# Designing a minibinder against a Sphaerotilaceae universal stress protein

The target was a universal stress protein from Sphaerotilaceae, or possibly one domain of it.

Target sequence: MYRNILVPLDGSETALRGLREALRLAEHRPSTLHLLHVLADYPLMVEMSRGVDFEVSRQRLRQHGAQVLAVGERLAAQAGIECRSTVCEAQGQRVADLIVAEARQQHCGLIVIGSHGRRGVGHALLGSDAELVARLAPMPVLLVKGASDSGHAE

Starting minibinder sequence: QEDRAHVRNESVVDGKTEVKEWEMPASLVPGGFNPRDSFKDRPNIRFDEEDNTWILDSSFGSVELRRLSDDEILVTIRFPALGIEYFPTFRRVQ

Co-folded model of the target and the binder:
């Protein structure tokens, strides 16, 4: 069904749950996973703190993003599933806007995104990006929740 | 001719703290000491009215800009996965 599947990755266990579900959906199918890592809006971070030298931070952020994608690429390769990776820097856009834009650009028929599932005080502590993606996306979105989505304490 | 600002930045990198100070034109201070007008149309910045703070969050870091007064801004920048923090304070030179 889904030829192209977008999977946002940020290095969290939550994002990895999304990736593992996307790998299961792609198993034994001619699907391609599009792995996306969104860097922060670095120009805006500079604007909010003008004069501070961020070059070390920028270098480390890029290295971190590359490591996040390398983990995803390794998992896809181990499953025999084709993937492509993209790093995207926000430039005034919300992370959710960039996720939806990449899914459209790559002609993805599905976005699979991990959702924070731990509940505090009786409601979900969901990542705002995942919820916003689900609201904005013109294609199906699969929110992948953890075992503790039902409010189970840990 | 142009108003000046004093900047004091504390940077913490790999647990090691460094402090630097300098001056800059007040117009180049974040938000020009008027972050409400400067950041009002930025969809990825949220405003915390209780703390008078503008916040840019992401999965790997955050910037919080707090307006302490008409003449003083405190910024906190955190990258937890990188072990890096910055705490610049901007104060208008009187």

All structures and effects on binding described here were computed rather than measured.

## Round 1: I55A

The first substitution, I55A, shortened a side chain in the binder's fourth strand that only grazed target M48. It made no real difference to predicted binding, and the starting sequence remained the working design. Alanine kept the same marginal contact, so the extra bulk of isoleucine was probably doing little at the interface.

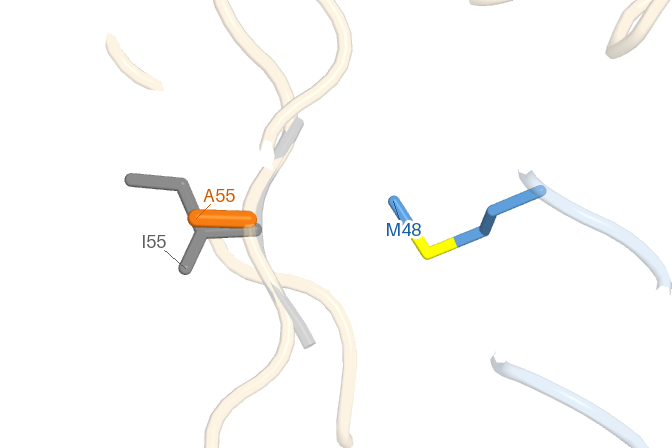
I55A beside target M48, with the old binder laid onto the new pose; in the close-ups the old side chain is gray, the new one orange and target residues blue. In every panel, a dashed line is a polar contact in that particular model; some don't hold up in repeat predictions, and the text doesn't count them.

## Round 2: F60N/P88L

Binder F60, in a loop, lay against target H37, A40 and L61, while binder P88, in strand 7, touched target V52. Set against the working design, F60N/P88L was predicted to bind more tightly, and both substitutions were carried forward.

The new N60 hydrogen-bonded to target H37 and to the backbone of V38 and A40, and rested against L39. Binder L88 kept the contact with V52. Asparagine may have satisfied polar groups that a phenyl ring could only cover, and leucine generally suits a strand better than proline, but the two effects could not be separated.

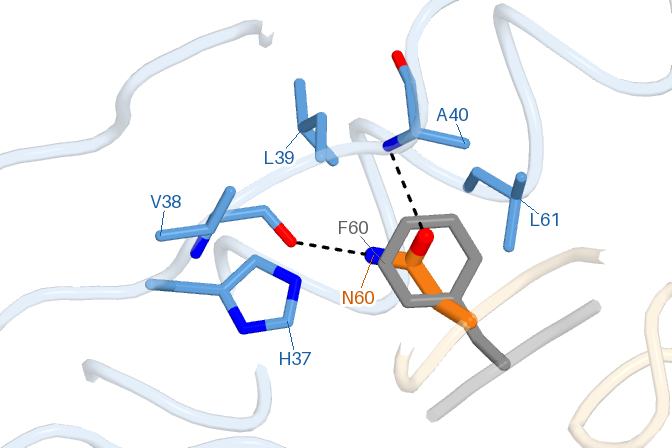
F60N with target H37, V38, L39, A40 and L61.

## Round 3: L28F/L82R

This round changed two binder loops: L28 brushed target R50, and L82 sat against S57, R60 and L61 on a target helix. With L28F/L82R in place, predicted binding became far weaker, and the pair was discarded.

The variant could not be placed reliably on the target, so its contacts were unknown. An arginine at 82 would bring positive charge near target R60 and remove a hydrophobic partner for L61. That was a plausible cause, although L28F could have contributed.

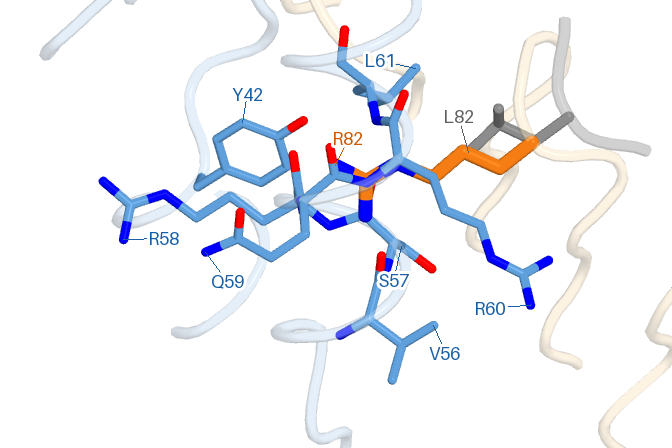
L82R laid onto the earlier design's pose, with target Y42 and V56 through L61.

## Round 4: L28Y/R42H/L82F

L28Y/R42H/L82F altered the same two leucines along with binder R42, a loop residue that formed a salt bridge with target E47. The variant's predicted affinity was lower than that of the working design, which was retained.

Binder Y28 still only skimmed target R50, and F82 lay against target R60, L61 and H64. Binder H42 touched target L44 but made no salt bridge, and binder N44 lost its contacts with the target's G92–R94 loop. Either loss might explain the decline, and no single substitution could be blamed.

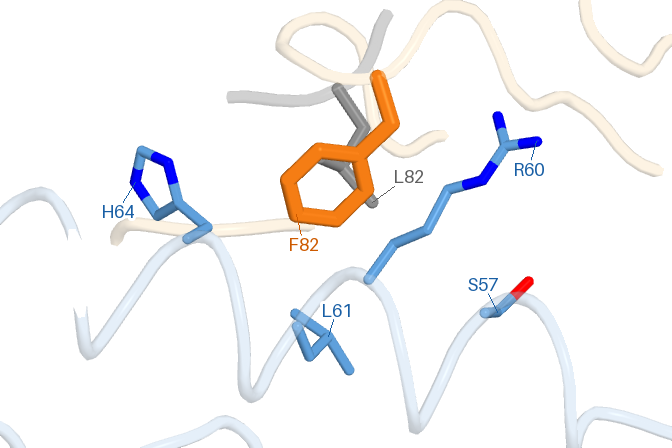
L82F with target S57, R60, L61 and H64.

## Round 5: N44D/L82D

N44D/L82D put aspartates at binder L82, against the target helix, and at binder N44. This loop asparagine hydrogen-bonded to target D41 and the backbone of Q93, while nestling against G92, Q93 and R94. In the prediction, the variant fell far short of the working design and was dropped.

No dependable pose emerged. Aspartate has nearly the shape of asparagine but lacks its donor amide, and would face the like charge of target D41. At 82, any attraction to target R60 might come at the cost of burying a charge beside L61.

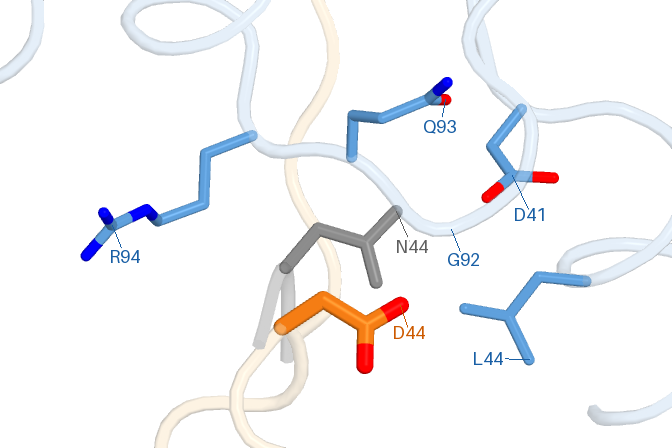
N44D laid onto the earlier design's pose, with target D41, L44, G92, Q93 and R94.

## Round 6: N44Y

Next came N44Y alone, replacing the binder amide that linked target D41 and Q93. It badly hurt predicted binding and was not kept.

Tyrosine made neither hydrogen bond and only just reached target G92. Its neighbor, binder I45, also lost contact with target M48. Since nothing else was substituted, this was direct evidence that position 44 mattered, probably because a compact amide fitted where a large ring could not.

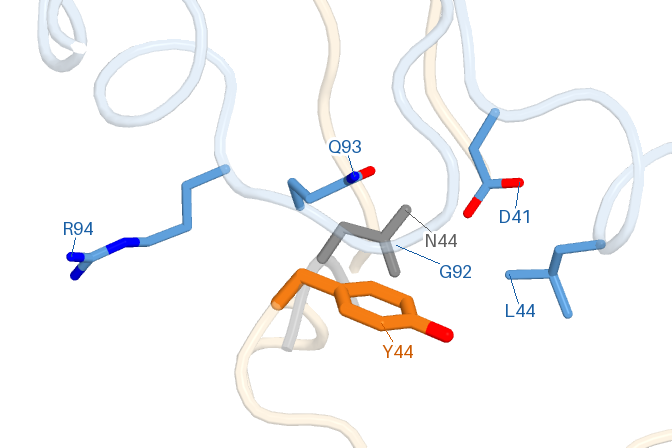
N44Y with target D41, L44, G92, Q93 and R94.

## Round 7: P30D/W54Q/L82R

Binder P30, in a loop, rested on target M48 and S49; W54, in strand 4, lay at the fringe of M48; and L82 still met the helix around target L61. P30D/W54Q/L82R was predicted to bind far more weakly than the working design, which stayed unchanged.

The model gave no trustworthy arrangement of the complex. L82R had now appeared in two such variants, though never alone. A charge beside target M48 could also be costly, and losing a tryptophan might have disturbed the binder's own fold.

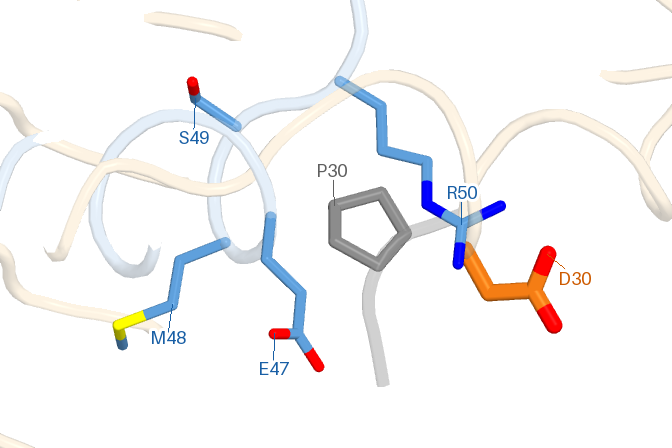
P30D laid onto the earlier design's pose, with target E47, M48, S49 and R50.

## Round 8: L28D

L28D introduced an acid where the binder's leucine made glancing contact with target R50. With this substitution, the binder was expected to hold the target about as before, so L28 was retained.

The aspartate did form a salt bridge with R50. Such pairs at the edge of an interface often gain little, because both charges are already well served by water, and that may have been the case here.

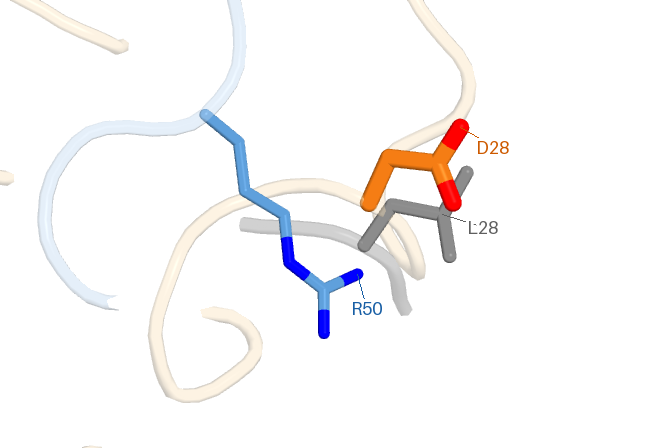
L28D with target R50.

## Round 9: N60S/F79L/Y86E

N60S/F79L/Y86E changed the binder asparagine that bonded to target H37, V38 and A40, together with two aromatic residues. Binder F79, in strand 6, contacted target M45, F54, S57 and L61. Binder Y86, in strand 7, covered target V52 and F54 and hydrogen-bonded to S57. Computed affinity was far below that of the working design, and the variant was set aside.

Its pose was too uncertain to interpret. Removing both rings from a largely hydrophobic surface was a reasonable suspect, but this round could not apportion the damage.

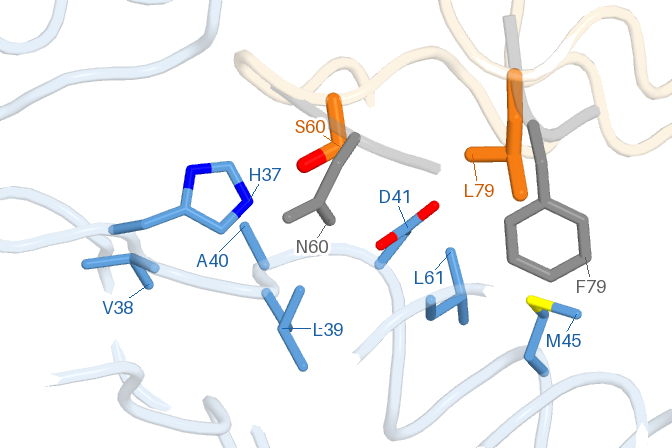
N60S and F79L with target H37, V38, L39, A40, D41, M45 and L61.

## Round 10: Y86E

Y86E was then tested by itself, replacing the binder ring that lay over target V52 and F54. It underperformed the working design by a wide margin in predicted binding, and tyrosine stayed.

Glutamate still hydrogen-bonded to target S57 and touched F54, but no longer reached V52. The hydrogen bond was evidently not enough: the site seemed to need the ring's nonpolar surface, or to tolerate a charge poorly. This substitution could by itself have accounted for much of the loss in round 9.

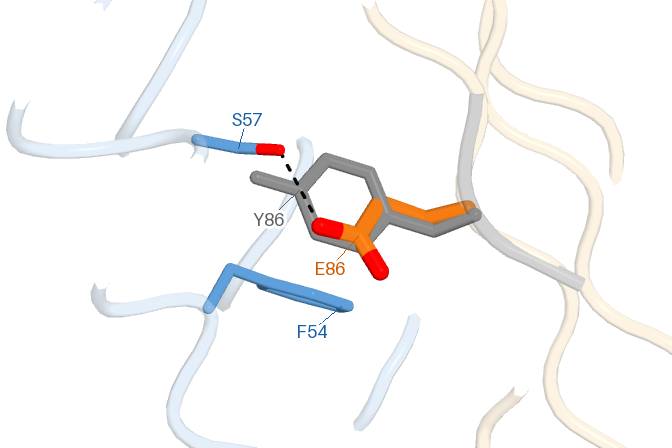
Y86E with target F54 and S57, the old binder laid onto the new pose.

## Round 11: D48N/N60S/V75S

Binder D48, in strand 3, had no consistent target contact; N60 bonded to target H37, V38 and A40; and V75, in strand 6, touched target S49. D48N/N60S/V75S helped predicted binding, and all three substitutions entered the working design.

Binder N48 remained uninvolved, and S60 kept only the hydrogen bond to the backbone of target A40. Binder S75 still touched target S49 and added a hydrogen bond to the backbone of M48. Elsewhere, binder F39, L88 and F90 gained contacts with target L44, S49 and R50, respectively. A closer fit along this stretch may explain the gain, though no substitution could be credited individually. The fuller bonding of N60 was apparently dispensable in this combination.

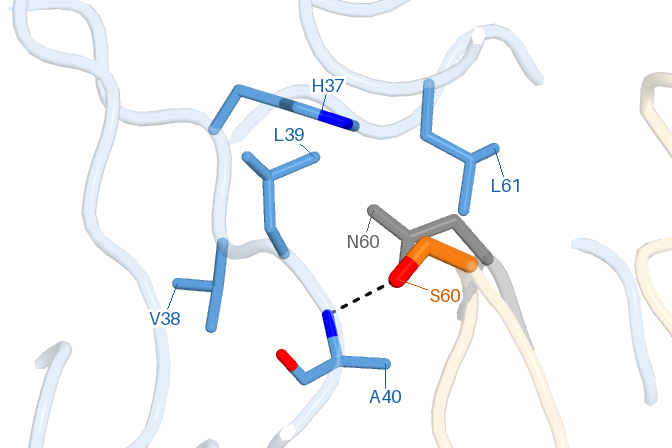
N60S with target H37, V38, L39, A40 and L61.

## Round 12: F39K

F39K replaced a ring in the binder's first helix that lay across target L44, E47 and M48. Compared with the working design, the variant was predicted to bind much more weakly, and it was rejected.

Lysine might have paired with target E47, but it made no lasting contact with the target at all. Covering the hydrophobic L44 and M48 appears to have been the important job at this position.

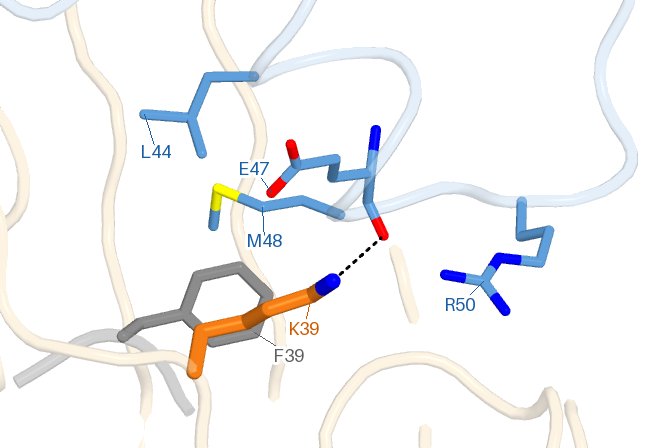
F39K with target L44, E47, M48 and R50.

## Round 13: L28R/N44R/F79V

L28R/N44R/F79V revisited binder L28 near target R50, N44 between target D41 and Q93, and F79 against target M45, F54, S57 and L61. Together the substitutions left the binder with a far looser predicted hold, and none was kept.

Binder R28 stayed peripheral. Binder R44 formed a salt bridge with target D41 and touched L44, but gave up the G92–R94 loop, while binder V79 reached only target L61. The hydrogen bond from binder S75 also disappeared. The new salt bridge seemingly could not offset these losses.

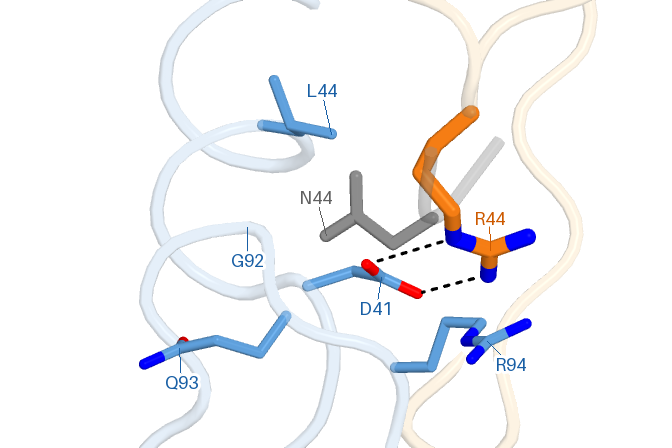
N44R with target D41, L44, G92, Q93 and R94.

## Round 14: L28R/N44L

L28R/N44L left binder F79 intact while changing the leucine beside target R50 and the asparagine bonded to target D41 and Q93. Predicted affinity was much lower than for the working design, which again stood.

Binder R28 now sat close to the like charge of target R50. The leucine at binder position 44 touched target L44 and R94 but could not hydrogen-bond, and the bond from binder S75 was again missing. Repulsion may have contributed, but the results at 44 consistently suggested a need for both the size and the polarity of asparagine.

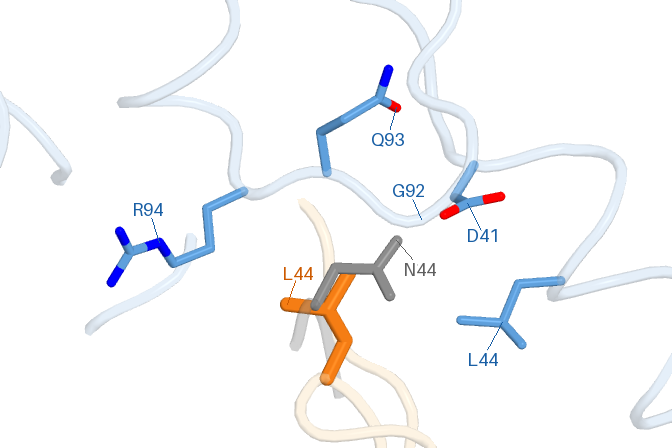
N44L with target D41, L44, G92, Q93 and R94.

## Round 15: F90Y

F90Y added a hydroxyl to a ring in the binder's seventh strand that leaned against target R50. The variant outperformed the working design in predicted binding and replaced it.

Tyrosine preserved the contact and added a hydrogen bond to the backbone of R50. The gain probably came from satisfying a backbone group in the target loop without sacrificing any packing.

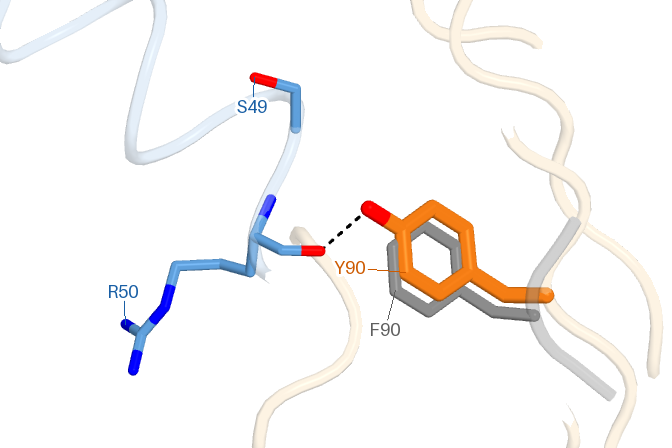
F90Y with target S49 and R50.

## Round 16: F79H

F79H put a smaller, more polar ring at the binder position contacting target M45, F54, S57 and L61. It hurt predicted binding, so phenylalanine was retained.

Histidine touched only target L61, as valine had in round 13. A flat ring was apparently insufficient without the size and hydrophobicity to span the patch.

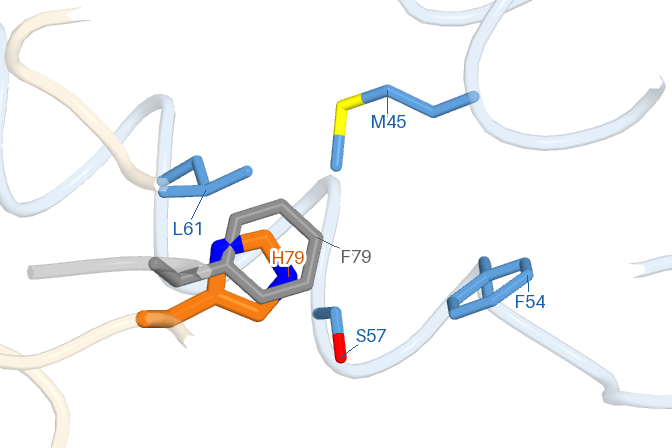
F79H with target M45, F54, S57 and L61.

## What the predictions favor against this target

The best design came from round 15 and differed from the start by D48N/F60S/V75S/P88L/F90Y. It was predicted to bind far better than the starting sequence, with a confidently modelled interface.

Final sequence: QEDRAHVRNESVVDGKTEVKEWEMPASLVPGGFNPRDSFKDRPNIRFNEEDNTWILDSSSGSVELRRLSDDEILSTIRFPALGIEYFLTYRRVQ

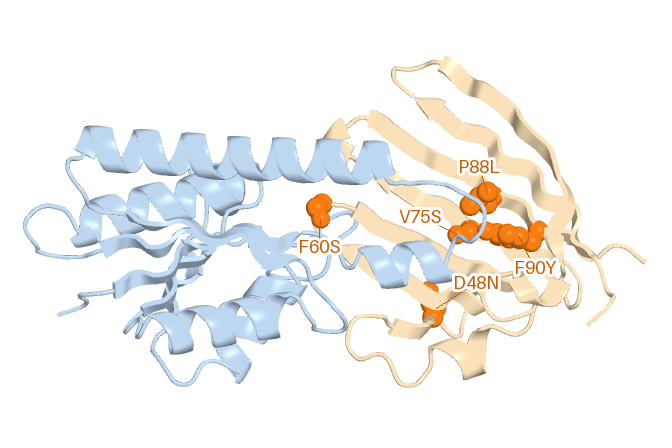
The final complex, with the target pale blue, the binder pale orange and side chains that differ from the start as orange spheres.

The predictions favor a binder that covers the target's hydrophobic surface with large nonpolar side chains. Single substitutions supported binder F39 over target L44 and M48, F79 across M45, F54 and L61, and Y86 over V52 and F54. Binder I45, L56, V63 and I77 filled out this surface but were never varied. Leucine at binder position 82 also looks worth keeping, although it was only changed in combination.

Around that core, the predictions favor neutral hydrogen-bonding groups, especially those that reach the target's backbone. The clearest cases were binder N44, linking target D41 and Q93, and Y90, bonding to R50. Binder S60, S75 and L88, and the salt bridge from binder R42 to target E47, belong to the favored design with less individual evidence.

The changes to avoid are charges at binder 39 or 86, a smaller or more polar residue at 79, and replacement of the asparagine at 44. New salt bridges brought no predicted improvement in the variants that formed them, and the peripheral binder positions 28 and 55 offered no gain.